The target is the ribosome biogenesis factor YjgA from Methanobrevibacter.

Target sequence: MYYTDKINEYDDWISKSQKKRDSKKLNVFAEQIVDLRDNEFERIDFGEADFLKDELICAKKFKKNSQFEPFRRQMLHIERLLRSCDETLVSHLEEQVNFTISKKLANNTKFHRLEQLRNSLLTSDDYMQIVNKLSYSNESVDKNKLRQLIVKARDNKKTGNVNYSTELFRYLRDNILNDEAVKELLK

Starting binder sequence: SEEERKEIIREILEEEKIELYIRIARLVERFAEAAEAGDERAAEIIAREYERARRRLREVRRMLKEV

In silico complex, binder last:
Amino acid sequence: MYYTDKINEYDDWISKSQKKRDSKKLNVFAEQIVDLRDNEFERIDFGEADFLKDELICAKKFKKNSQFEPFRRQMLHIERLLRSCDETLVSHLEEQVNFTISKKLANNTKFHRLEQLRNSLLTSDDYMQIVNKLSYSNESVDKNKLRQLIVKARDNKKTGNVNYSTELFRYLRDNILNDEAVKELLK
Amino acid sequence: SEEERKEIIREILEEEKIELYIRIARLVERFAEAAEAGDERAAEIIAREYERARRRLREVRRMLKEV
């Protein structure tokens, strides 16, 4: 009884995943996998589909080596394999790829906000108010160190030395872990 | 019998596998929503639960091959 209810729930999930996949071309999905970084790709669990993993590795190599015609042929081959795969296998791969892409996009958004924060620190007349708020919300931030980096980076514009602006960004990246605090500051 | 015991164990593991697949699918959707909303704490919590569920799923699949 309870096991049967769970089988029905699983079947419903497969059907919903099939509908999502039908609205998205398989060649786009294959390209998403090929464009993953090597460390991201290695984290994907292919389950019983080691053969598909091997074919994707070939495609990644062709693309990396700028072998565009072999790459195009390999991608068509991978698309054909995906169409013939068990739909549950494809759905489980999609879950992993979607998670990886969502995480990548979230990280890129944080990077952009850190660039905006640095620009505010370099241009605002009241930058010490920003420093105080950052130190309050992030224990890793040393107010004196951050102030010194900002002063040096502002002086760079006068002397033409850009190293301190890069150093300031690295400090912000490494010591500000609370992105919500950054979003509030940039409002 | 031994075969009846193995059948019961297999059924329990298959049920857990199905539950894990559903849970993982929901975690992926919730992670995307949290990330789009910029809710970093929620996204981090969901990511940890996702990784834990993936590890358990691999373990369950391994045990099913042994039964």

Every structure described here is a model, and every outcome is a prediction drawn from the modeled interface rather than a measurement.

Trial 1 makes R61H, a mutation in the binder's second helix that is predicted to strongly disfavor binding. The binder's Arg61 forms a salt bridge with Asp45 in a target loop, whereas the histidine variant cannot be placed reliably on the target. Histidine is shorter and mostly uncharged, so it probably cannot sustain that pairing. The starting sequence remains the working design.

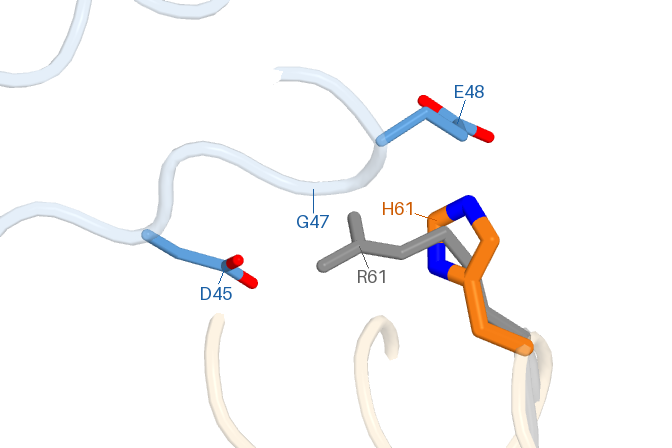
R61H is laid onto the earlier pose near the target's Asp45, Gly47 and Glu48, with the old side chain gray, the new one orange and target residues blue. Only one of the repeated predictions is pictured each time, with dashes for its possible hydrogen bonds; the discussion ignores those that don't recur across predictions.

Trial 2 combines I18Y, F31W, E51Y and R61K. Judged against the working design, the variant's predicted hold on the target is far looser. Before mutation, the binder's Ile18 rests on the target's Tyr10 and its Phe31 on Phe99, Ser102 and Lys103, while its Glu51 and Arg61 pair with the target's Arg43 and Asp45. The variant has no dependable binding mode. Larger rings may crowd the packing sites, and tyrosine cannot replace glutamate's charge, but no single cause can be separated out.

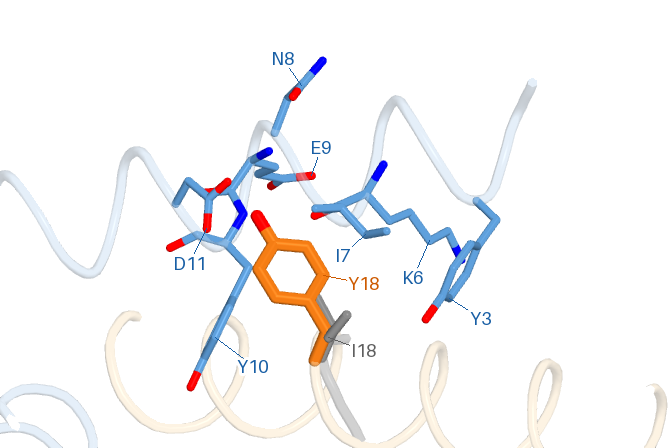
I18Y is laid onto the earlier pose near the target's Lys6, Ile7 and Tyr10.

Trial 3 introduces A43I, and against the target this variant is predicted to perform far better than the working design. The binder's Ala43 has no consistent partner, and the larger isoleucine only grazes the target's Ala106. Farther away, the binder's Ile24 and Leu57 now both lie against the target's His92, while its Arg54 stops packing against Gln96. The local contact seems too light to explain the gain, so the added hydrophobic bulk may help seat the helices as a whole. A43I is carried forward.

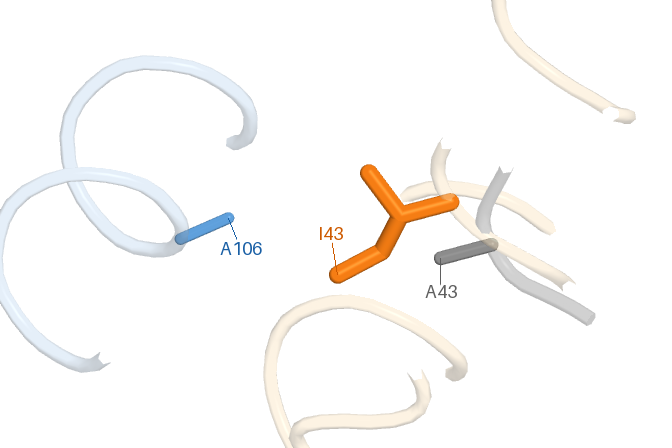
A43I is shown beside the target's Ala106.

Trial 4 brings together A35V, E40R and R54M, and the expectation is that they greatly weaken binding. In the working design, Ala35 sits against the target's Ser102 and Ala106. Binder Glu40 lies along the target's Lys110 and the like-charged Asp179, and binder Arg54 hydrogen-bonds to the target's Gln96 and the backbone of Arg43, itself positive. Both charge changes could relieve repulsion, yet the modeled complex becomes uncertain, and the contacts do not show why.

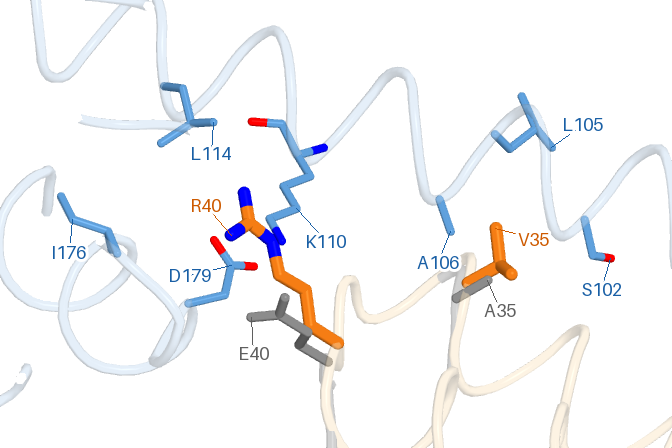
E40R and A35V are laid onto the earlier pose near the target's Ser102, Ala106, Lys110 and Asp179.

Trial 5 makes I22T, A25L, A32R and E51T, which together are predicted to strongly disfavor binding. On the binder's first helix, Ile22 meets the target's Glu9 and Tyr10, Ala25 fits against Trp13 and Glu95, and Ala32 skims Ser102. The variant finds no clear position on the target. Leucine may be too large for the alanine's site, while the threonines give up hydrophobic surface and the salt bridge from Glu51 to the target's Arg43. Any of these could contribute.

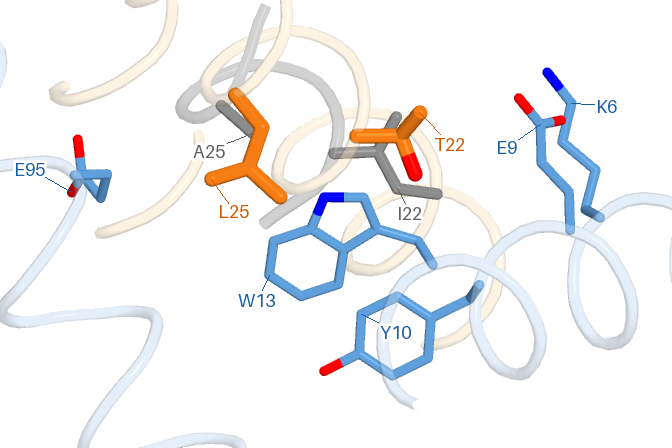
I22T and A25L are shown with the target's Glu9, Tyr10, Trp13 and Glu95.

Trial 6 tests E15D, E51R and R61M. Compared with the working design, this variant is predicted to hold the target much more loosely, and its placement is unreliable. Each mutation alters a salt bridge. Aspartate shortens the reach toward the target's Lys6, arginine sets a positive charge opposite the target's Arg43, and methionine offers its Asp45 no charge at all. The combined loss of charge complementarity is a plausible explanation.

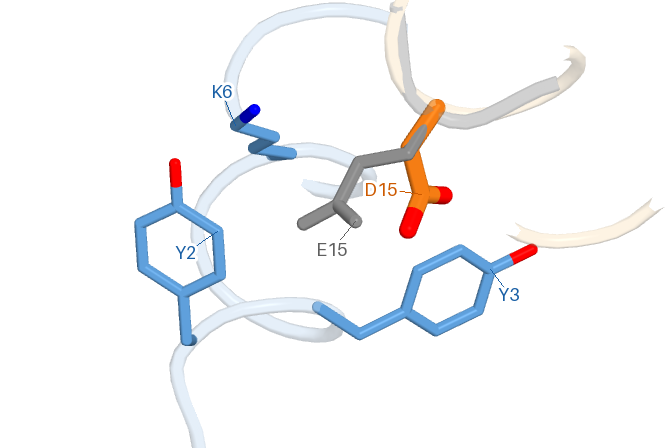
E15D is laid onto the earlier pose near the target's Tyr2, Tyr3 and Lys6.

Trial 7 combines E15H, E19D, G38A and R61Y, and the variant is predicted to perform far worse than the working design. Binder Glu15 and Arg61 again surrender the charges that pair with the target's Lys6 and Asp45. Binder Glu19 only brushes Lys6, and Gly38, in the loop between the binder's helices, lightly meets the target's Arg113, Asp179, Glu180 and Lys183. Alanine might also restrict that turn, but without a trustworthy model of the complex these effects cannot be told apart.

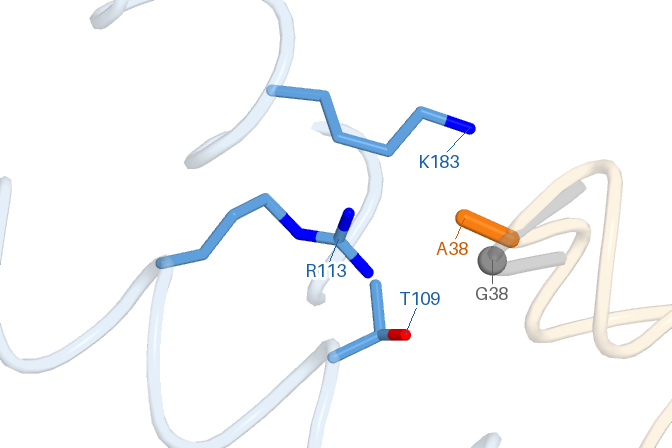
G38A is shown with the target's Thr109, Arg113 and Lys183.

Trial 8 makes I22G alone, and the prediction is that it weakens binding. The binder's Ile22 covers the target's Glu9 and Tyr10, whereas glycine keeps no lasting contact. Its neighbors suffer too: Ile18 leaves the target's Tyr10, and Tyr21 leaves Trp13 and Thr88. Binder Arg54 gains a salt bridge to the target's Asp45 and packing against Gln96, evidently too little to compensate. The side chain at position 22 appears to support a whole patch of packing.

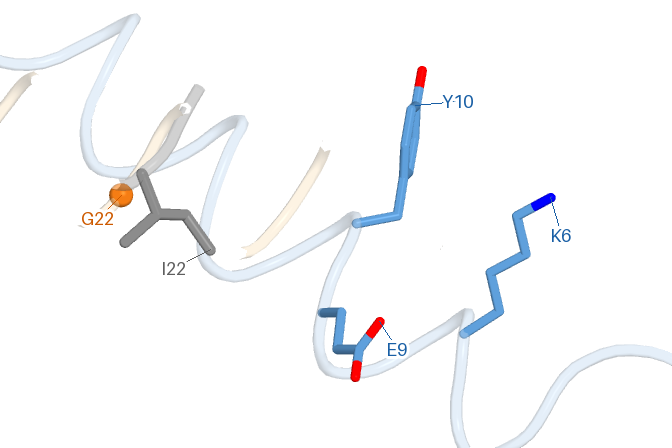
I22G is shown with the target's Lys6, Glu9 and Tyr10.

Trial 9 introduces F31W, A32F and E40R, a set predicted to strongly disfavor binding. The binder's Phe31 already lies against the target's Phe99, Ser102 and Lys103, with Ala32 just reaching Ser102 and Glu40 beside Lys110 and Asp179. The variant settles into no convincing arrangement. Enlarging adjacent side chains may overfill the space along the target helix. Both variants carrying F31W fare badly, although neither isolates it.

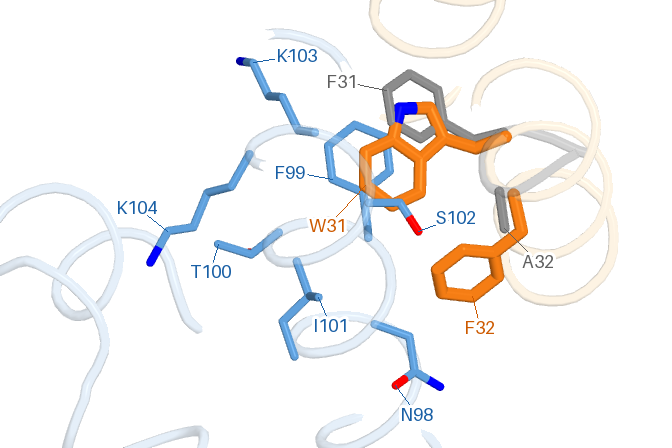
F31W and A32F are laid onto the earlier pose near the target's Asn98, Phe99, Ser102 and Lys103.

Trial 10 combines E40R, I46V and R54M. Judged against the working design, the variant's predicted hold on the target is firmer. Where binder Glu40 sits near the target's negative Asp179, Arg40 forms a salt bridge with Glu115 and a hydrogen bond with His112. Binder Met54 trades arginine's hydrogen bonds for packing against the target's His92 and Gln96, and removes a positive charge near its Arg43. Binder position 46 makes no regular target contact with either side chain.

The binder's loop region also shifts. Its Glu36 pairs with the target's Arg170, the backbone of its Ala37 switches from Lys183 to Arg118, and its Ala35 stops packing against Ala106. Better charge matching may explain the gain, but E40R and R54M also appear in trial 4, so their value seems to depend on the accompanying mutations. All three are carried forward.

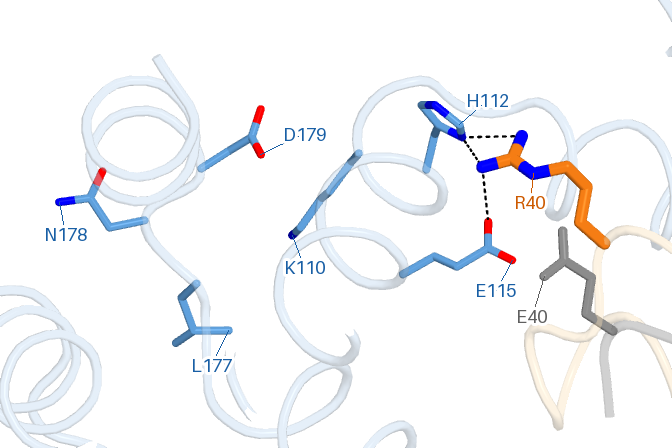
E40R is shown with the target's Lys110, His112, Glu115 and Asp179.

Trial 11 makes K65R, and the variant is predicted to perform far worse than the working design. Lys65, near the binder's C-terminus, makes only glancing contact with the target's Glu48. Arginine preserves the positive charge, yet the model no longer places the binder with any certainty. The contacts do not explain so large an effect from so conservative a mutation.

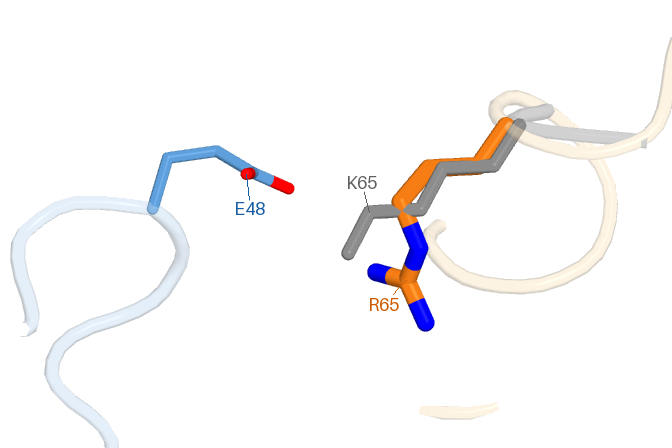
K65R is laid onto the earlier pose beside the target's Glu48.

Trial 12 introduces I18L, A32K, A35V and R41E, and the expectation is that they strengthen binding. Binder Leu18 keeps the contact with the target's Tyr10 and adds Lys6. Binder Val35 turns alanine's faint contacts into packing against the target's Ser102, Leu105, Ala106 and Phe111. Binder Lys32 only skims the target's Asn98 and Ser102, and position 41 still has no settled partner. Elsewhere, the binder's Ile43 gains the target's Phe111, and its Ala47 gains Phe99.

Fuller hydrophobic packing is a likely reason, though no mutation can take sole credit. A35V is also part of the poor variant in trial 4, so valine may fit only in the right surroundings. All four mutations join the working design.

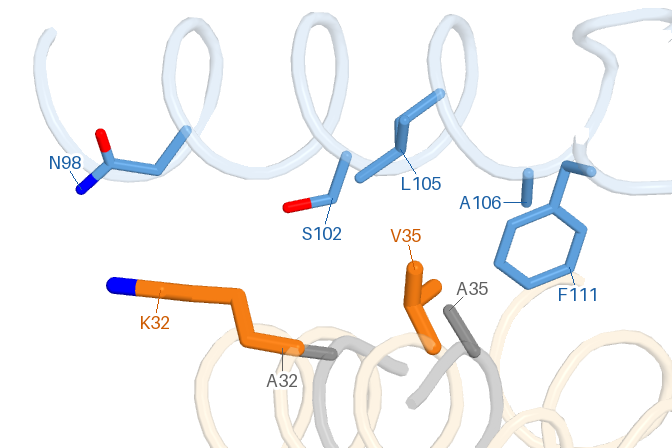
A35V and A32K are shown with the target's Asn98, Ser102, Leu105, Ala106 and Phe111.

Trial 13 makes R26Q, K32E and R61K, which are predicted to strongly disfavor binding. Binder Gln26 loses arginine's salt bridge to the target's Glu9, while Glu32 keeps the same light contacts as lysine. Binder Lys61 still pairs with the target's Asp45, so that bridge is not what goes missing. Near the binder's loop, Glu36 loses its current partner, the target's Arg173, and Arg40 loses hydrogen bonds to His112 and the Ala106 backbone. These scattered polar losses probably add up.

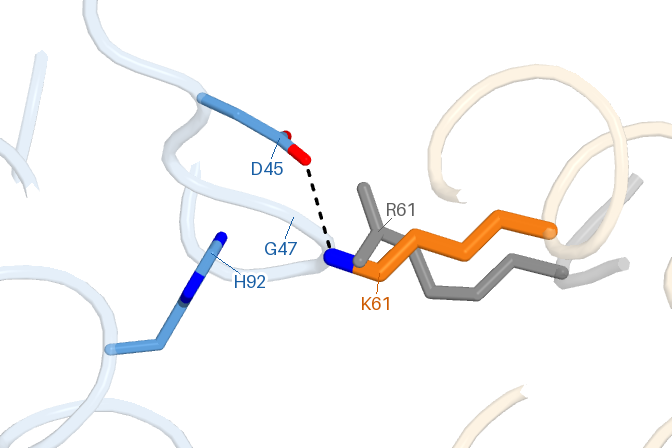
R61K is shown with the target's Asp45, Gly47 and His92.

Trial 14 tests E36T, and this variant's predicted hold on the target is looser than that of the working design. The binder's Glu36 forms a salt bridge with the target's Arg173. Threonine instead leans on the target's Arg170 and hydrogen-bonds to Arg173 through its backbone. A neutral, branched side chain seems to suit this positive patch less well than glutamate.

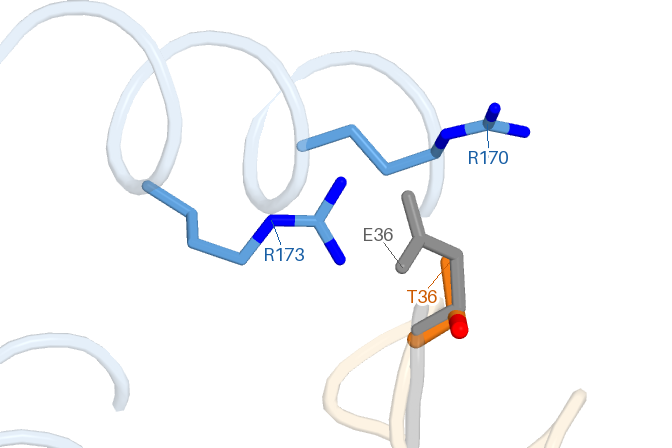
E36T is shown with the target's Arg170 and Arg173.

Trial 15 combines V35D, E36Q and Y50N, and the variant is predicted to perform far worse than the working design, with no well-defined complex. Aspartate puts a charge where binder Val35 nestles against the target's Leu105, Ala106 and Phe111. Glutamine neutralizes the partner of the target's Arg173, and asparagine removes the ring that binder Tyr50 lays against the target's Phe99. Burying a charge while giving up aromatic packing is probably costly.

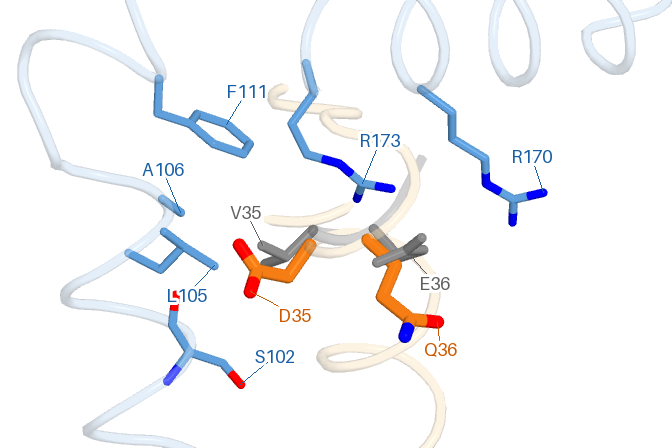
V35D and E36Q are laid onto the earlier pose near the target's Leu105, Ala106, Phe111 and Arg173.

Trial 16 brings together F31R, V35Y, D39E and L57I, and the prediction is that they greatly weaken binding. The variant cannot be positioned reliably. Arginine replaces the binder ring that lies against the target's Phe99 and Lys103, and tyrosine may be too large for the site of binder Val35. The other mutations are milder, affecting binder Asp39, which grazes the target's Arg118, and Leu57, which rests on His92. The first two are the likelier causes, though neither is tested alone.

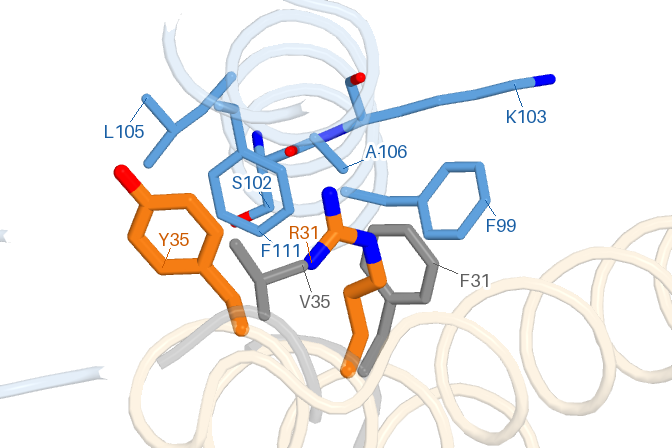
V35Y and F31R are laid onto the earlier pose near the target's Phe99, Lys103, Leu105 and Phe111.

Trial 17 makes R40W at the start of the binder's second helix, and it is predicted to disfavor binding. Arg40 bonds to the target's Glu115, His112 and Ala106 backbone. Tryptophan instead packs broadly against the target's Lys110, Arg113, Leu114, Ile176 through Asp179, and Val182, and the binder backbone gains hydrogen bonds to Leu177 and Asp179. However, binder Val35 comes away from the target's Ser102, Leu105 and Phe111. The large ring appears to win its own contacts by displacing more useful ones.

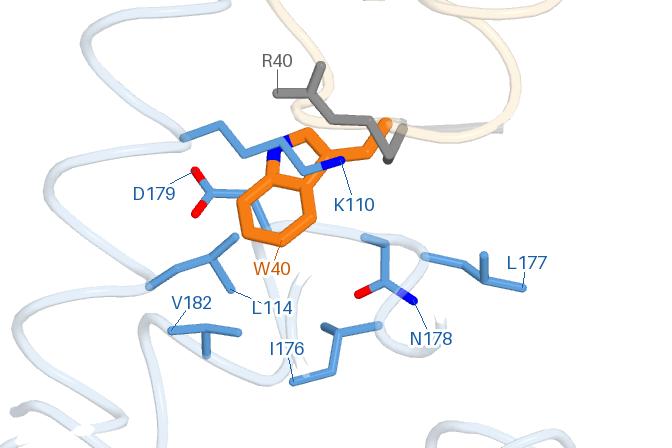
R40W is shown with the old binder laid onto the new pose, near the target's Lys110, Leu114, Leu177 and Asp179.

Trial 18 combines I22P, F31Y, E36A and R48A. Judged against the working design, the variant's predicted hold is neither firmer nor looser. Unlike glycine, binder Pro22 keeps the target's Glu9 and Tyr10, and it adds Trp13. Binder Tyr31 preserves phenylalanine's contacts, Ala36 gives up the salt bridge to the target's Arg173, and position 48 has no regular partner either way. The binder's Tyr21 gains the target's Tyr10, while its Val35 loses Ser102. Gains and losses may cancel, and the working design stays unchanged.

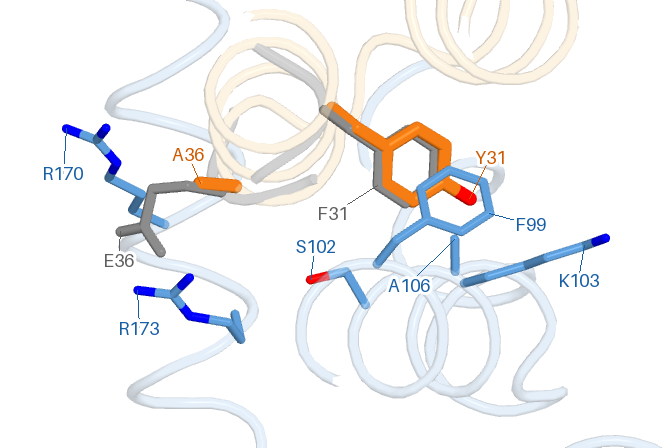
F31Y and E36A are shown with the target's Phe99, Ser102, Lys103, Arg170 and Arg173.

The best design overall is the one from trial 12, which carries I18L, A32K, A35V, E40R, R41E, A43I, I46V and R54M. It is predicted to bind far better than the starting design, and its interface is modeled with confidence.

Final binder sequence: SEEERKEIIREILEEEKLELYIRIARLVERFKEAVEAGDREAIEIVAREYERAMRRLREVRRMLKEV

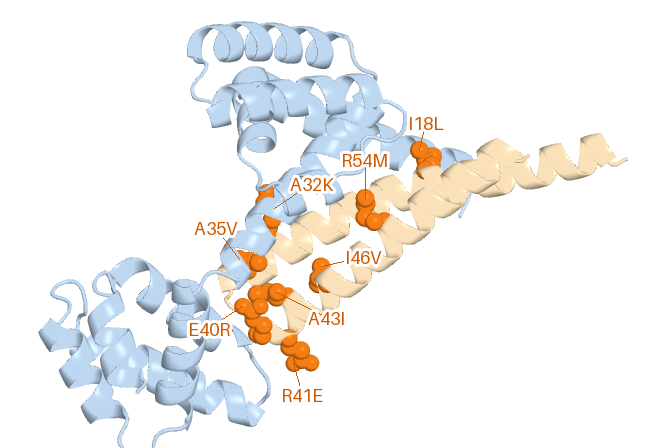
The final complex is shown with the target pale blue, the binder pale orange and the side chains that differ from the start as orange spheres.

For this target, the predictions favor a binder with closely fitted hydrophobic side chains along both helices. Binder Leu18, Tyr21, Ile22 and a small Ala25 cover the region around the target's Tyr10 and Trp13. Binder Ile24, Met54 and Leu57 gather on the target's His92, while Val28, Ala47, Tyr50 and a phenylalanine or possibly tyrosine at position 31 surround its Phe99. Binder Val35 and Ile43 meet the target's Ala106 and Phe111, with isoleucine at 43 the one gain traced to a single mutation.

Around this packing, the predictions favor complementary charges: binder Arg26 for the target's Glu9, Glu36 for Arg173, Arg40 for Glu115, Arg61 for Asp45 and Lys65 for Glu48. Among single mutations, they count against glycine at binder position 22, threonine at 36, tryptophan at 40, histidine at 61 and arginine at 65. Less certainly, because these occur only in combinations, they disfavor tryptophan or arginine at 31 and aspartate or tyrosine at 35. Added bulk is favored where it fills space and leaves the neighboring contacts in place.